# Design review: a minibinder against a bacterial acyl-CoA thioesterase

The target is a bacterial acyl-CoA thioesterase, or possibly one domain of it. Its site combines a short helical surface, exposed strand backbone and loops rich in aromatic residues.

Target sequence: MENYKLVLPEHLNHYGYLFGGNLLKWIDEMGYIAVTLDYPGCNFVTVAMDKIVFRKSIKKGTILCFETVKNREGQTSVEYTVNAYKDSIDTGEREMVFTTQITFVCLDKNGNKKKLSKDRSASEVSDDATDLNQ

Starting binder, 69 residues: GLEEILQEAIDVVRELGEETGDEELAEEAIEFLEALYEMFVRSGNFPSEETAEEAFANTVESFLEELRQ

Structure prediction before any mutation:
Amino acid sequence: MENYKLVLPEHLNHYGYLFGGNLLKWIDEMGYIAVTLDYPGCNFVTVAMDKIVFRKSIKKGTILCFETVKNREGQTSVEYTVNAYKDSIDTGEREMVFTTQITFVCLDKNGNKKKLSKDRSASEVSDDATDLNQ
Amino acid sequence: GLEEILQEAIDVVRELGEETGDEELAEEAIEFLEALYEMFVRSGNFPSEETAEEAFANTVESFLEELRQ
């Protein structure tokens, strides 16, 4: 899954770089969108961010590409890698400026861990799975 | 708690900035830690405060290990 953000003046800290809070908000949103679309019927919470690679110096006018890829699946949890790249307008080359692994847990309405629903993206024939379970 | 974990991490980053002479990177890293803290506090969906503290501590340690490299 790929999504893009344009870094605007309102996103900057006092040094003129992308505010870390805006970057983290976008990272969490990208992961949440991916996990929610892949596992309908779960209420997800973020429980970990691991292997954070921090790069400074993201300026206004930068176009960030966010790449979100499923990494691991447990019984109640799922891990995604979220990469942020800046595109060089002059060369068209990408530079990775942030990466992390985000872990989500499926909760029931009472806040207890719940087994993941079926991964919608992995099914080649969703109707076949339904027929087998009947 | 969460604030103590944040303050200890900030102290580590300041020390690293002094050792490397890169105070701008240290200030940006502190800003990032404060944003991480806000994200974990705002999530509010952890089953307990202890669980939130463990998750934040692990995330912070991961960040510090990568920053040292």

At the start, the binder's second helix lies across target Y15, F19, L24 and F54, while its third helix meets target V47, M49, K51 and I52. All structures and binding outcomes here are computed, not measured. Each trial makes replacements in the baseline, the best binder so far. Residues belong to the binder unless labelled as the target's.

## Trial 1: E24->M and E66->K

This variant is predicted to bind about as strongly as the baseline, which stays. M24 keeps the contact with target Y15 and adds target Y17, while K66 rests on target I52 as the glutamate does. The extra aromatic contact brings no net gain in this pair.

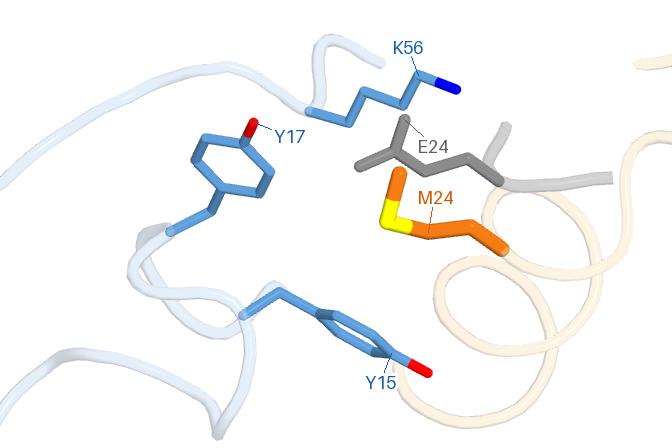
E24->M beside target Y15, Y17 and K56, with the old side chain gray, the new one orange and target residues blue. Throughout, dashed lines are the polar contacts of just the one model drawn; only those that persist from model to model count as bonds in the text.

## Trial 2: E31->D and F32->I

Following these replacements, the binder is expected to hold the target about as tightly, and neither is kept. D31 still touches target F19. The smaller I32 retains target G20, L24 and F54 but gives up target I52 and F98. L36 picks up target I52, which may compensate.

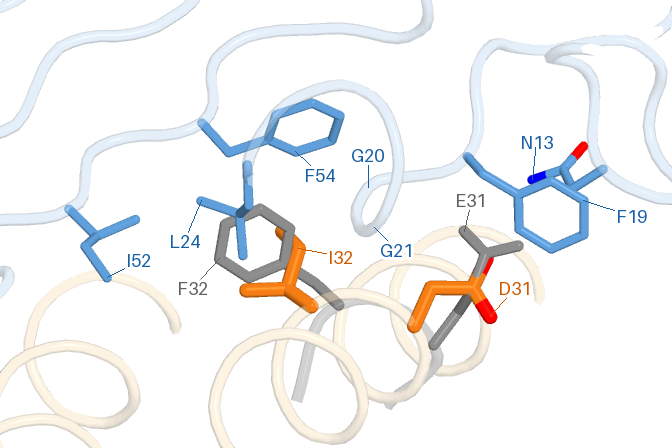
F32->I and E31->D near target F19, G20, L24 and F54.

## Trial 3: A29->F, F32->Y and T59->Y

If tested, this variant should come out behind the baseline, so it is dropped. In the baseline, A29 grazes target F54, F32 fills a nonpolar patch and T59 hydrogen-bonds to the backbone of target M49. Enlarging all three may crowd the interface, but the variant cannot be placed reliably.

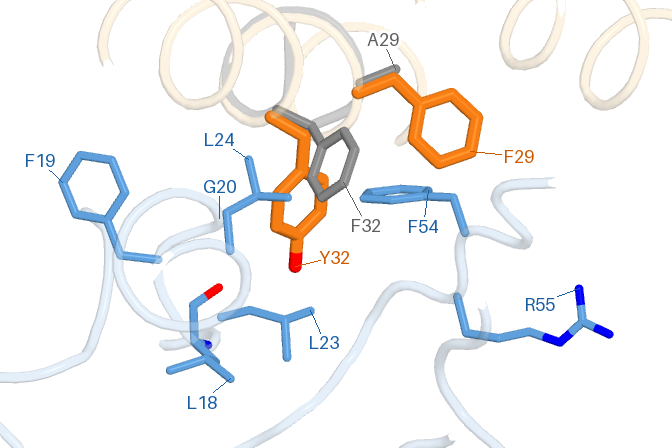
F32->Y and A29->F laid onto the earlier pose, near target G20, L24 and F54.

## Trial 4: L25->F and F40->Y

Predicted binding with this pair improves, and both enter the baseline. Where leucine touches only target F54, F25 also lies along target R55 and K56. Residue 40 goes from brushing target V47 to resting on target A48 and hydrogen-bonding to the backbone of target M49, plausibly through its new hydroxyl. Either replacement could account for the gain.

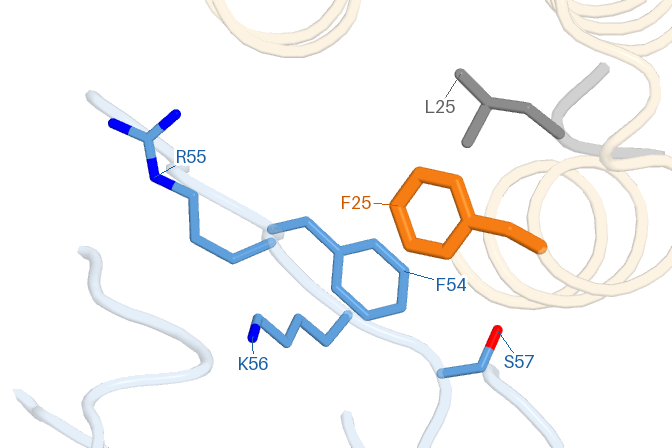
L25->F beside target F54, R55 and K56.

## Trial 5: E49->N and F63->G

These changes seem to hurt in the prediction and are discarded. E49 has no steady partner, whereas F63 covers target I52 and F54. Glycine removes that cover and may loosen the third helix, although no dependable pose confirms this.

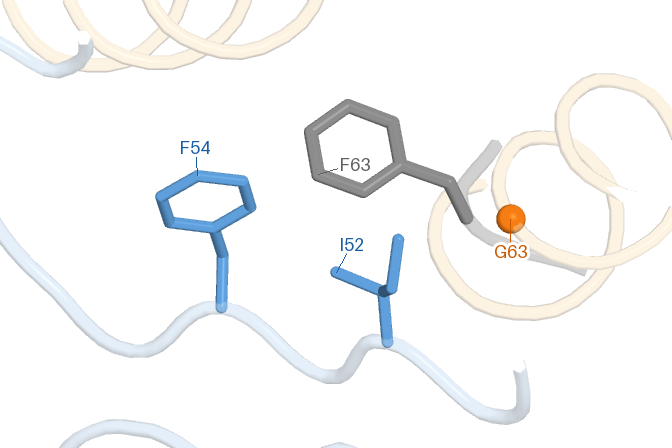
F63->G beside target I52 and F54.

## Trial 6: E24->R, A35->K and F63->W

This variant is predicted to bind less strongly and is set aside. Its placement is uncertain. Lysine puts a long, charged chain where A35 meets target L24, and tryptophan may be too bulky against target I52 and F54. The charge reversal beside target Y15 and Y17 could also contribute.

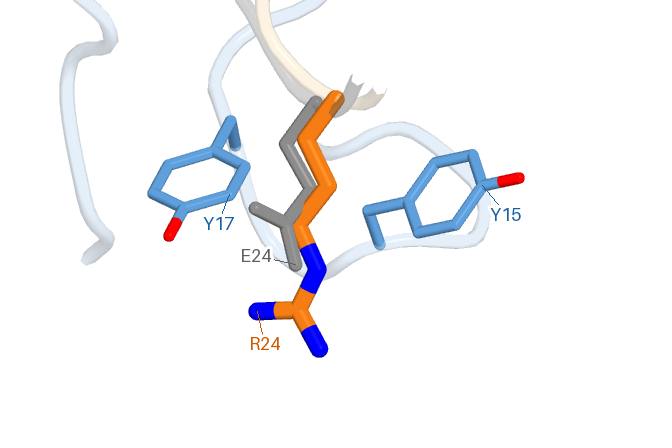
E24->R beside target Y15 and Y17.

## Trial 7: E31->M

Following E31->M, the binder is expected to hold the target less tightly, so E31 stays. In this baseline, the glutamate lies against target F19 and hydrogen-bonds to target N13 and the backbone of target G20. The variant has no trustworthy pose, but methionine probably cannot replace those polar bonds.

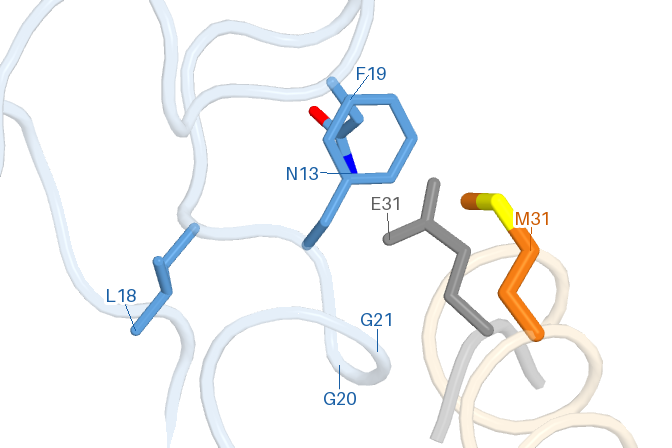
E31->M near target N13, F19 and G20.

## Trial 8: F32->R

If tested, F32->R should come out far behind the baseline, and it is rejected. F32 sits among target G20, L23, L24, M49, I52, F54 and F98. No clear pose emerges with arginine, likely because burying a charge in this greasy pocket is costly.

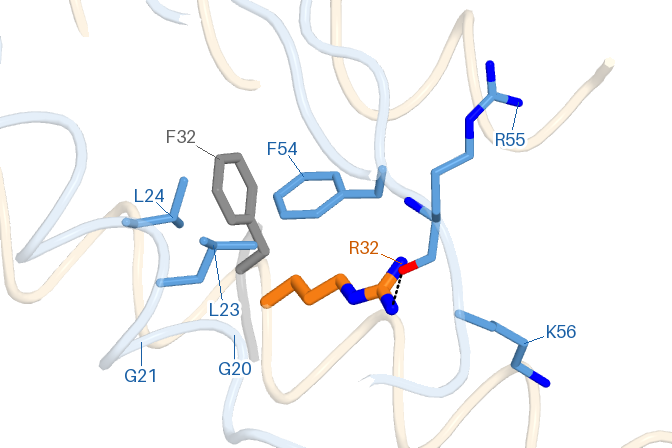
F32->R near target G20, L23, L24 and F54.

## Trial 9: A29->S, E31->N and F32->Y

Modelled binding with this set worsens sharply, and the baseline stands. It adds hydroxyls where A29 meets target F54 and where F32 fills the pocket, and removes the carboxylate facing target N13. Each is a plausible cost, but the new contacts are unresolved.

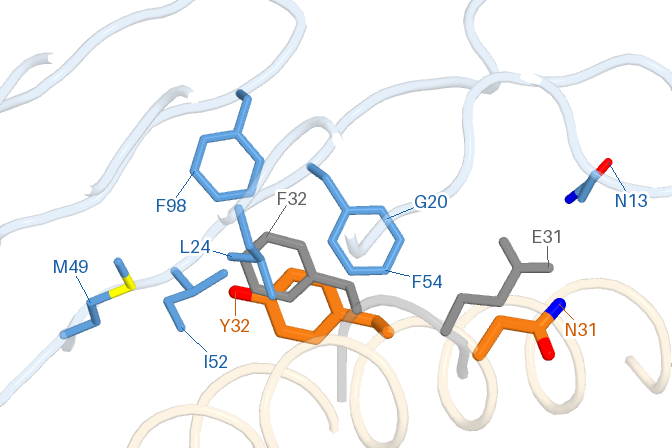
F32->Y and E31->N near target N13, G20, L24 and F54.

## Trial 10: E31->S, Y40->F and T59->V

These changes seem to hurt predicted binding, and none is kept. Y40 and T59 both lose the hydroxyls that presumably bond to the backbone of target M49, and serine may be too short to stand in for E31. Without a reliable pose, lost hydrogen bonding remains an inference.

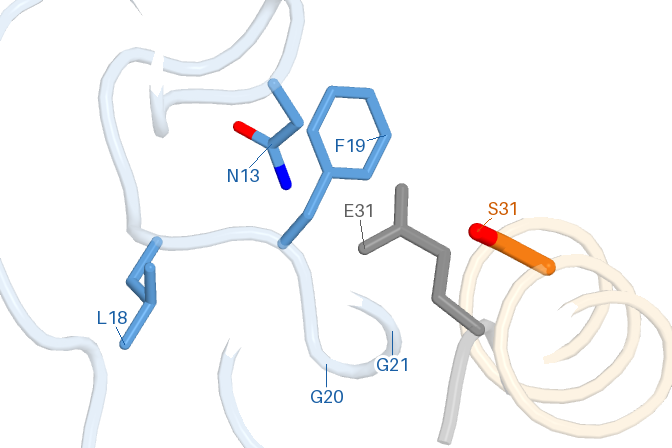
E31->S near target N13, F19 and G20.

## Trial 11: E24->P and T59->A

This variant is predicted to bind more strongly and becomes the baseline. P24 keeps the contacts with target Y15 and Y17, and its ring may suit both the tyrosines and the start of a helix. A59 trades the hydrogen bond to target M49 for contact with target D50, so that bond appears dispensable here.

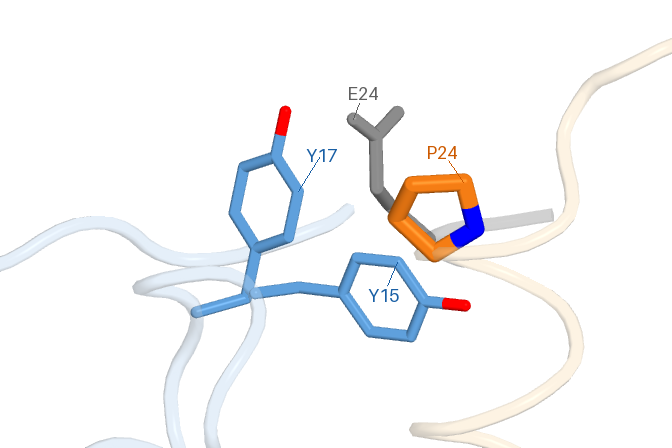
E24->P beside target Y15 and Y17.

## Trial 12: F32->I

Following F32->I, the binder is expected to hold the target more tightly, and I32 is carried forward. It keeps target G20 and L24 and regains target F54, while leaving target L23, M49, I52 and F98. A compact, branched chain may fit better despite its shorter reach. The level result in trial 2 involves E31->D and a different baseline, either of which could mask the benefit.

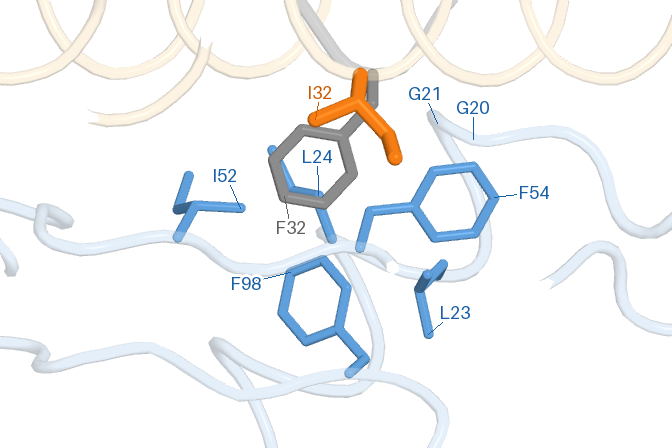
F32->I among target G20, L24, F54 and F98.

## Trial 13: S43->T

If tested, S43->T should fall far behind the baseline, so serine stays. S43 touches target V47, while T43 finds no steady partner. Branching may be awkward at this helical position, but the lost contact alone hardly explains so large a drop.

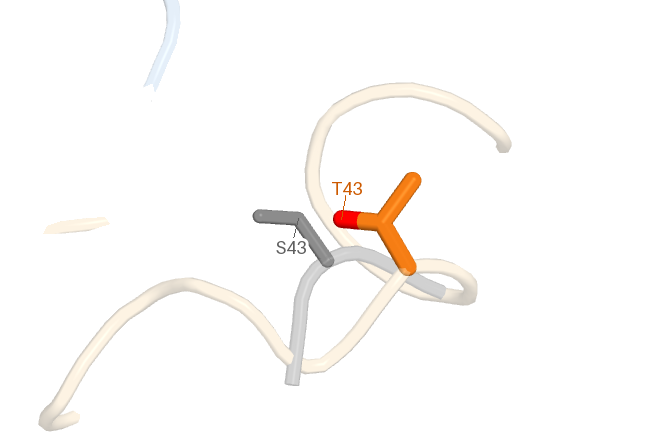
S43->T, with the earlier binder laid onto the new pose.

## Trial 14: I32->M and Y40->F

Computed binding with this pair worsens greatly, and both are discarded. M32 reaches target L23 and F98 but leaves target L24. F40 rests on target V47 and A48 without the backbone bond to target M49. The missing hydroxyl is a suspect shared with trial 10, though neither trial isolates it.

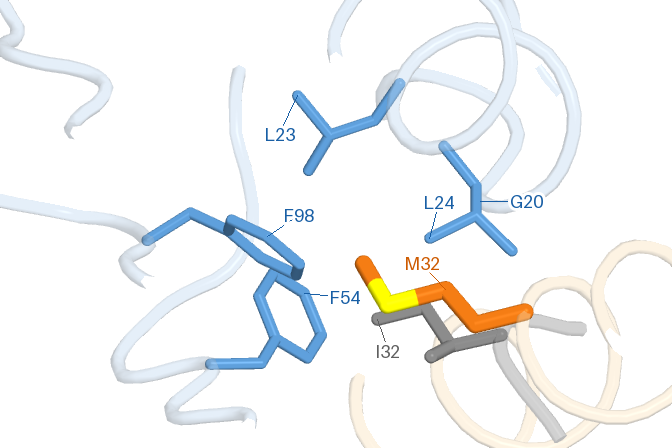
I32->M among target G20, L23, L24, F54 and F98.

## Trial 15: E28->T

The E28->T change seems to help in the prediction and joins the baseline. Threonine keeps target F54, gives up target Y17 and hydrogen-bonds to target N13 instead of target S57. Having both a methyl and a hydroxyl may suit this partly polar spot.

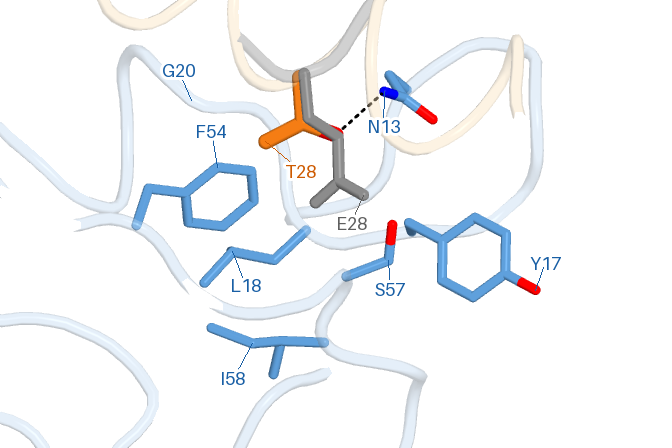
E28->T near target N13, Y17, F54 and S57.

## Trial 16: E66->Y

The E66->Y variant is predicted to bind about as strongly, so E66 remains. Both side chains touch only target V53, and the ring finds no additional partner.

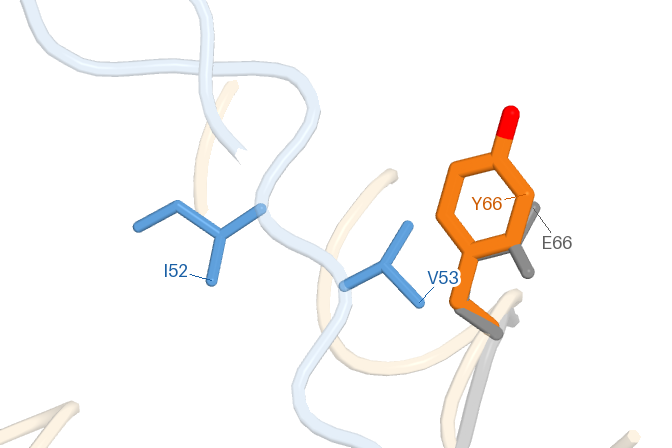
E66->Y beside target I52 and V53.

## Trial 17: N45->L and F46->Y

Following these replacements, the binder is expected to hold on about as tightly, leaving the baseline unchanged. L45 keeps target V47 and swaps target V45 for target L107. Y46 exchanges packing against target V47 for a hydrogen bond to its backbone. The trades appear to balance.

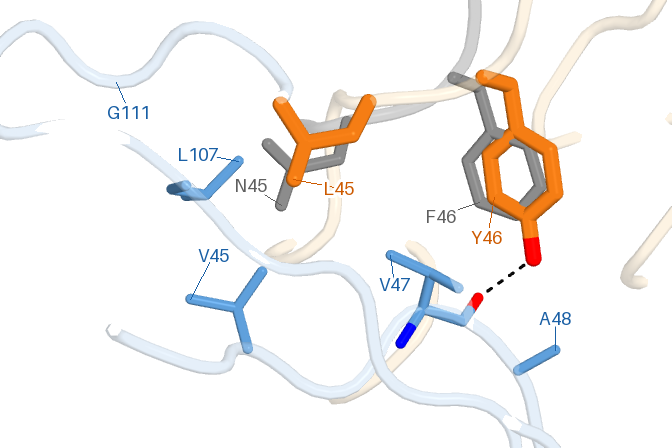
N45->L and F46->Y near target V45, V47 and L107.

## Trial 18: L36->F, N45->G and F63->G

If tested, this set should finish far behind the baseline, and it is dropped. F36 meets target M49 and I52 just as leucine does. G45 loses target V45 and V47, and G63 loses target I52. Lost packing and added flexibility are likely costs, echoing trial 5, though crowding by F36 is also possible.

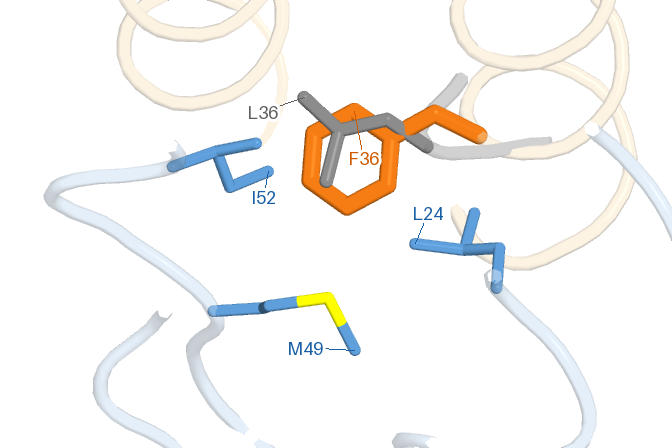
L36->F near target L24, M49 and I52.

## Trial 19: E27->Q, F46->Y and N58->R

Predicted binding with this set improves, and all three are kept. Q27 adds target H14 to the existing contact with target Y15, and Y46 shifts from target V47 to target V45 and L107. Where asparagine only skims target D50, R58 forms a salt bridge. That charge pair is an attractive explanation, but it is not tested alone.

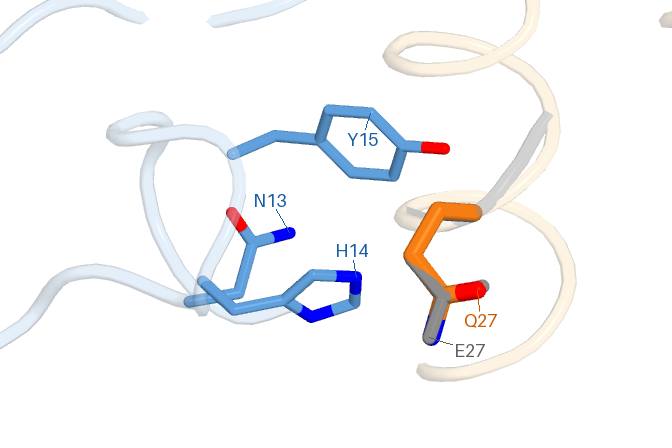
E27->Q beside target N13, H14 and Y15.

## The resulting design

The trial 19 variant is the best overall, with a confidently modelled interface and predicted binding far better than at the start. It carries E24->P, L25->F, E27->Q, E28->T, F32->I, F40->Y, F46->Y, N58->R and T59->A.

Final sequence: GLEEILQEAIDVVRELGEETGDEPFAQTAIEILEALYEMYVRSGNYPSEETAEEAFARAVESFLEELRQ

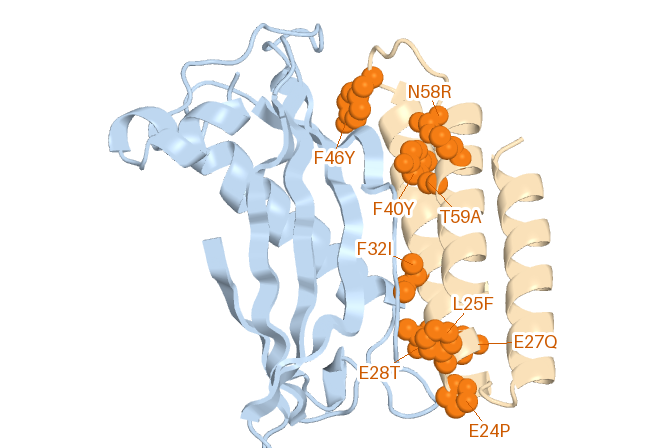
The final complex, with the target pale blue, the binder pale orange and side chains that differ from the start as orange spheres.

## What this target wants from a binder

The predictions favor a nonpolar core on the second helix, with I32, A35 and L36 against target L24, and F25 and A29 against target F54. At position 32, isoleucine beats phenylalanine when compared alone, and arginine fares very poorly. On the third helix, F63 covers target I52.

Around that core they favor well-placed polar groups: T28 and E31 toward target N13, E31 toward the backbone of target G20, Y40 toward the backbone of target M49, and R58 opposite target D50. P24 and Q27 cover the loop around target Y15. Single replacements support T28 and E31, while the other choices rest on combined trials. Position 66 appears tolerant.

The predictions argue against a positive charge at 32, methionine at 31 and threonine at 43. With less certainty, since other replacements accompany them, they also disfavor tyrosine at 32, glycine at 63 and removal of the Y40 hydroxyl.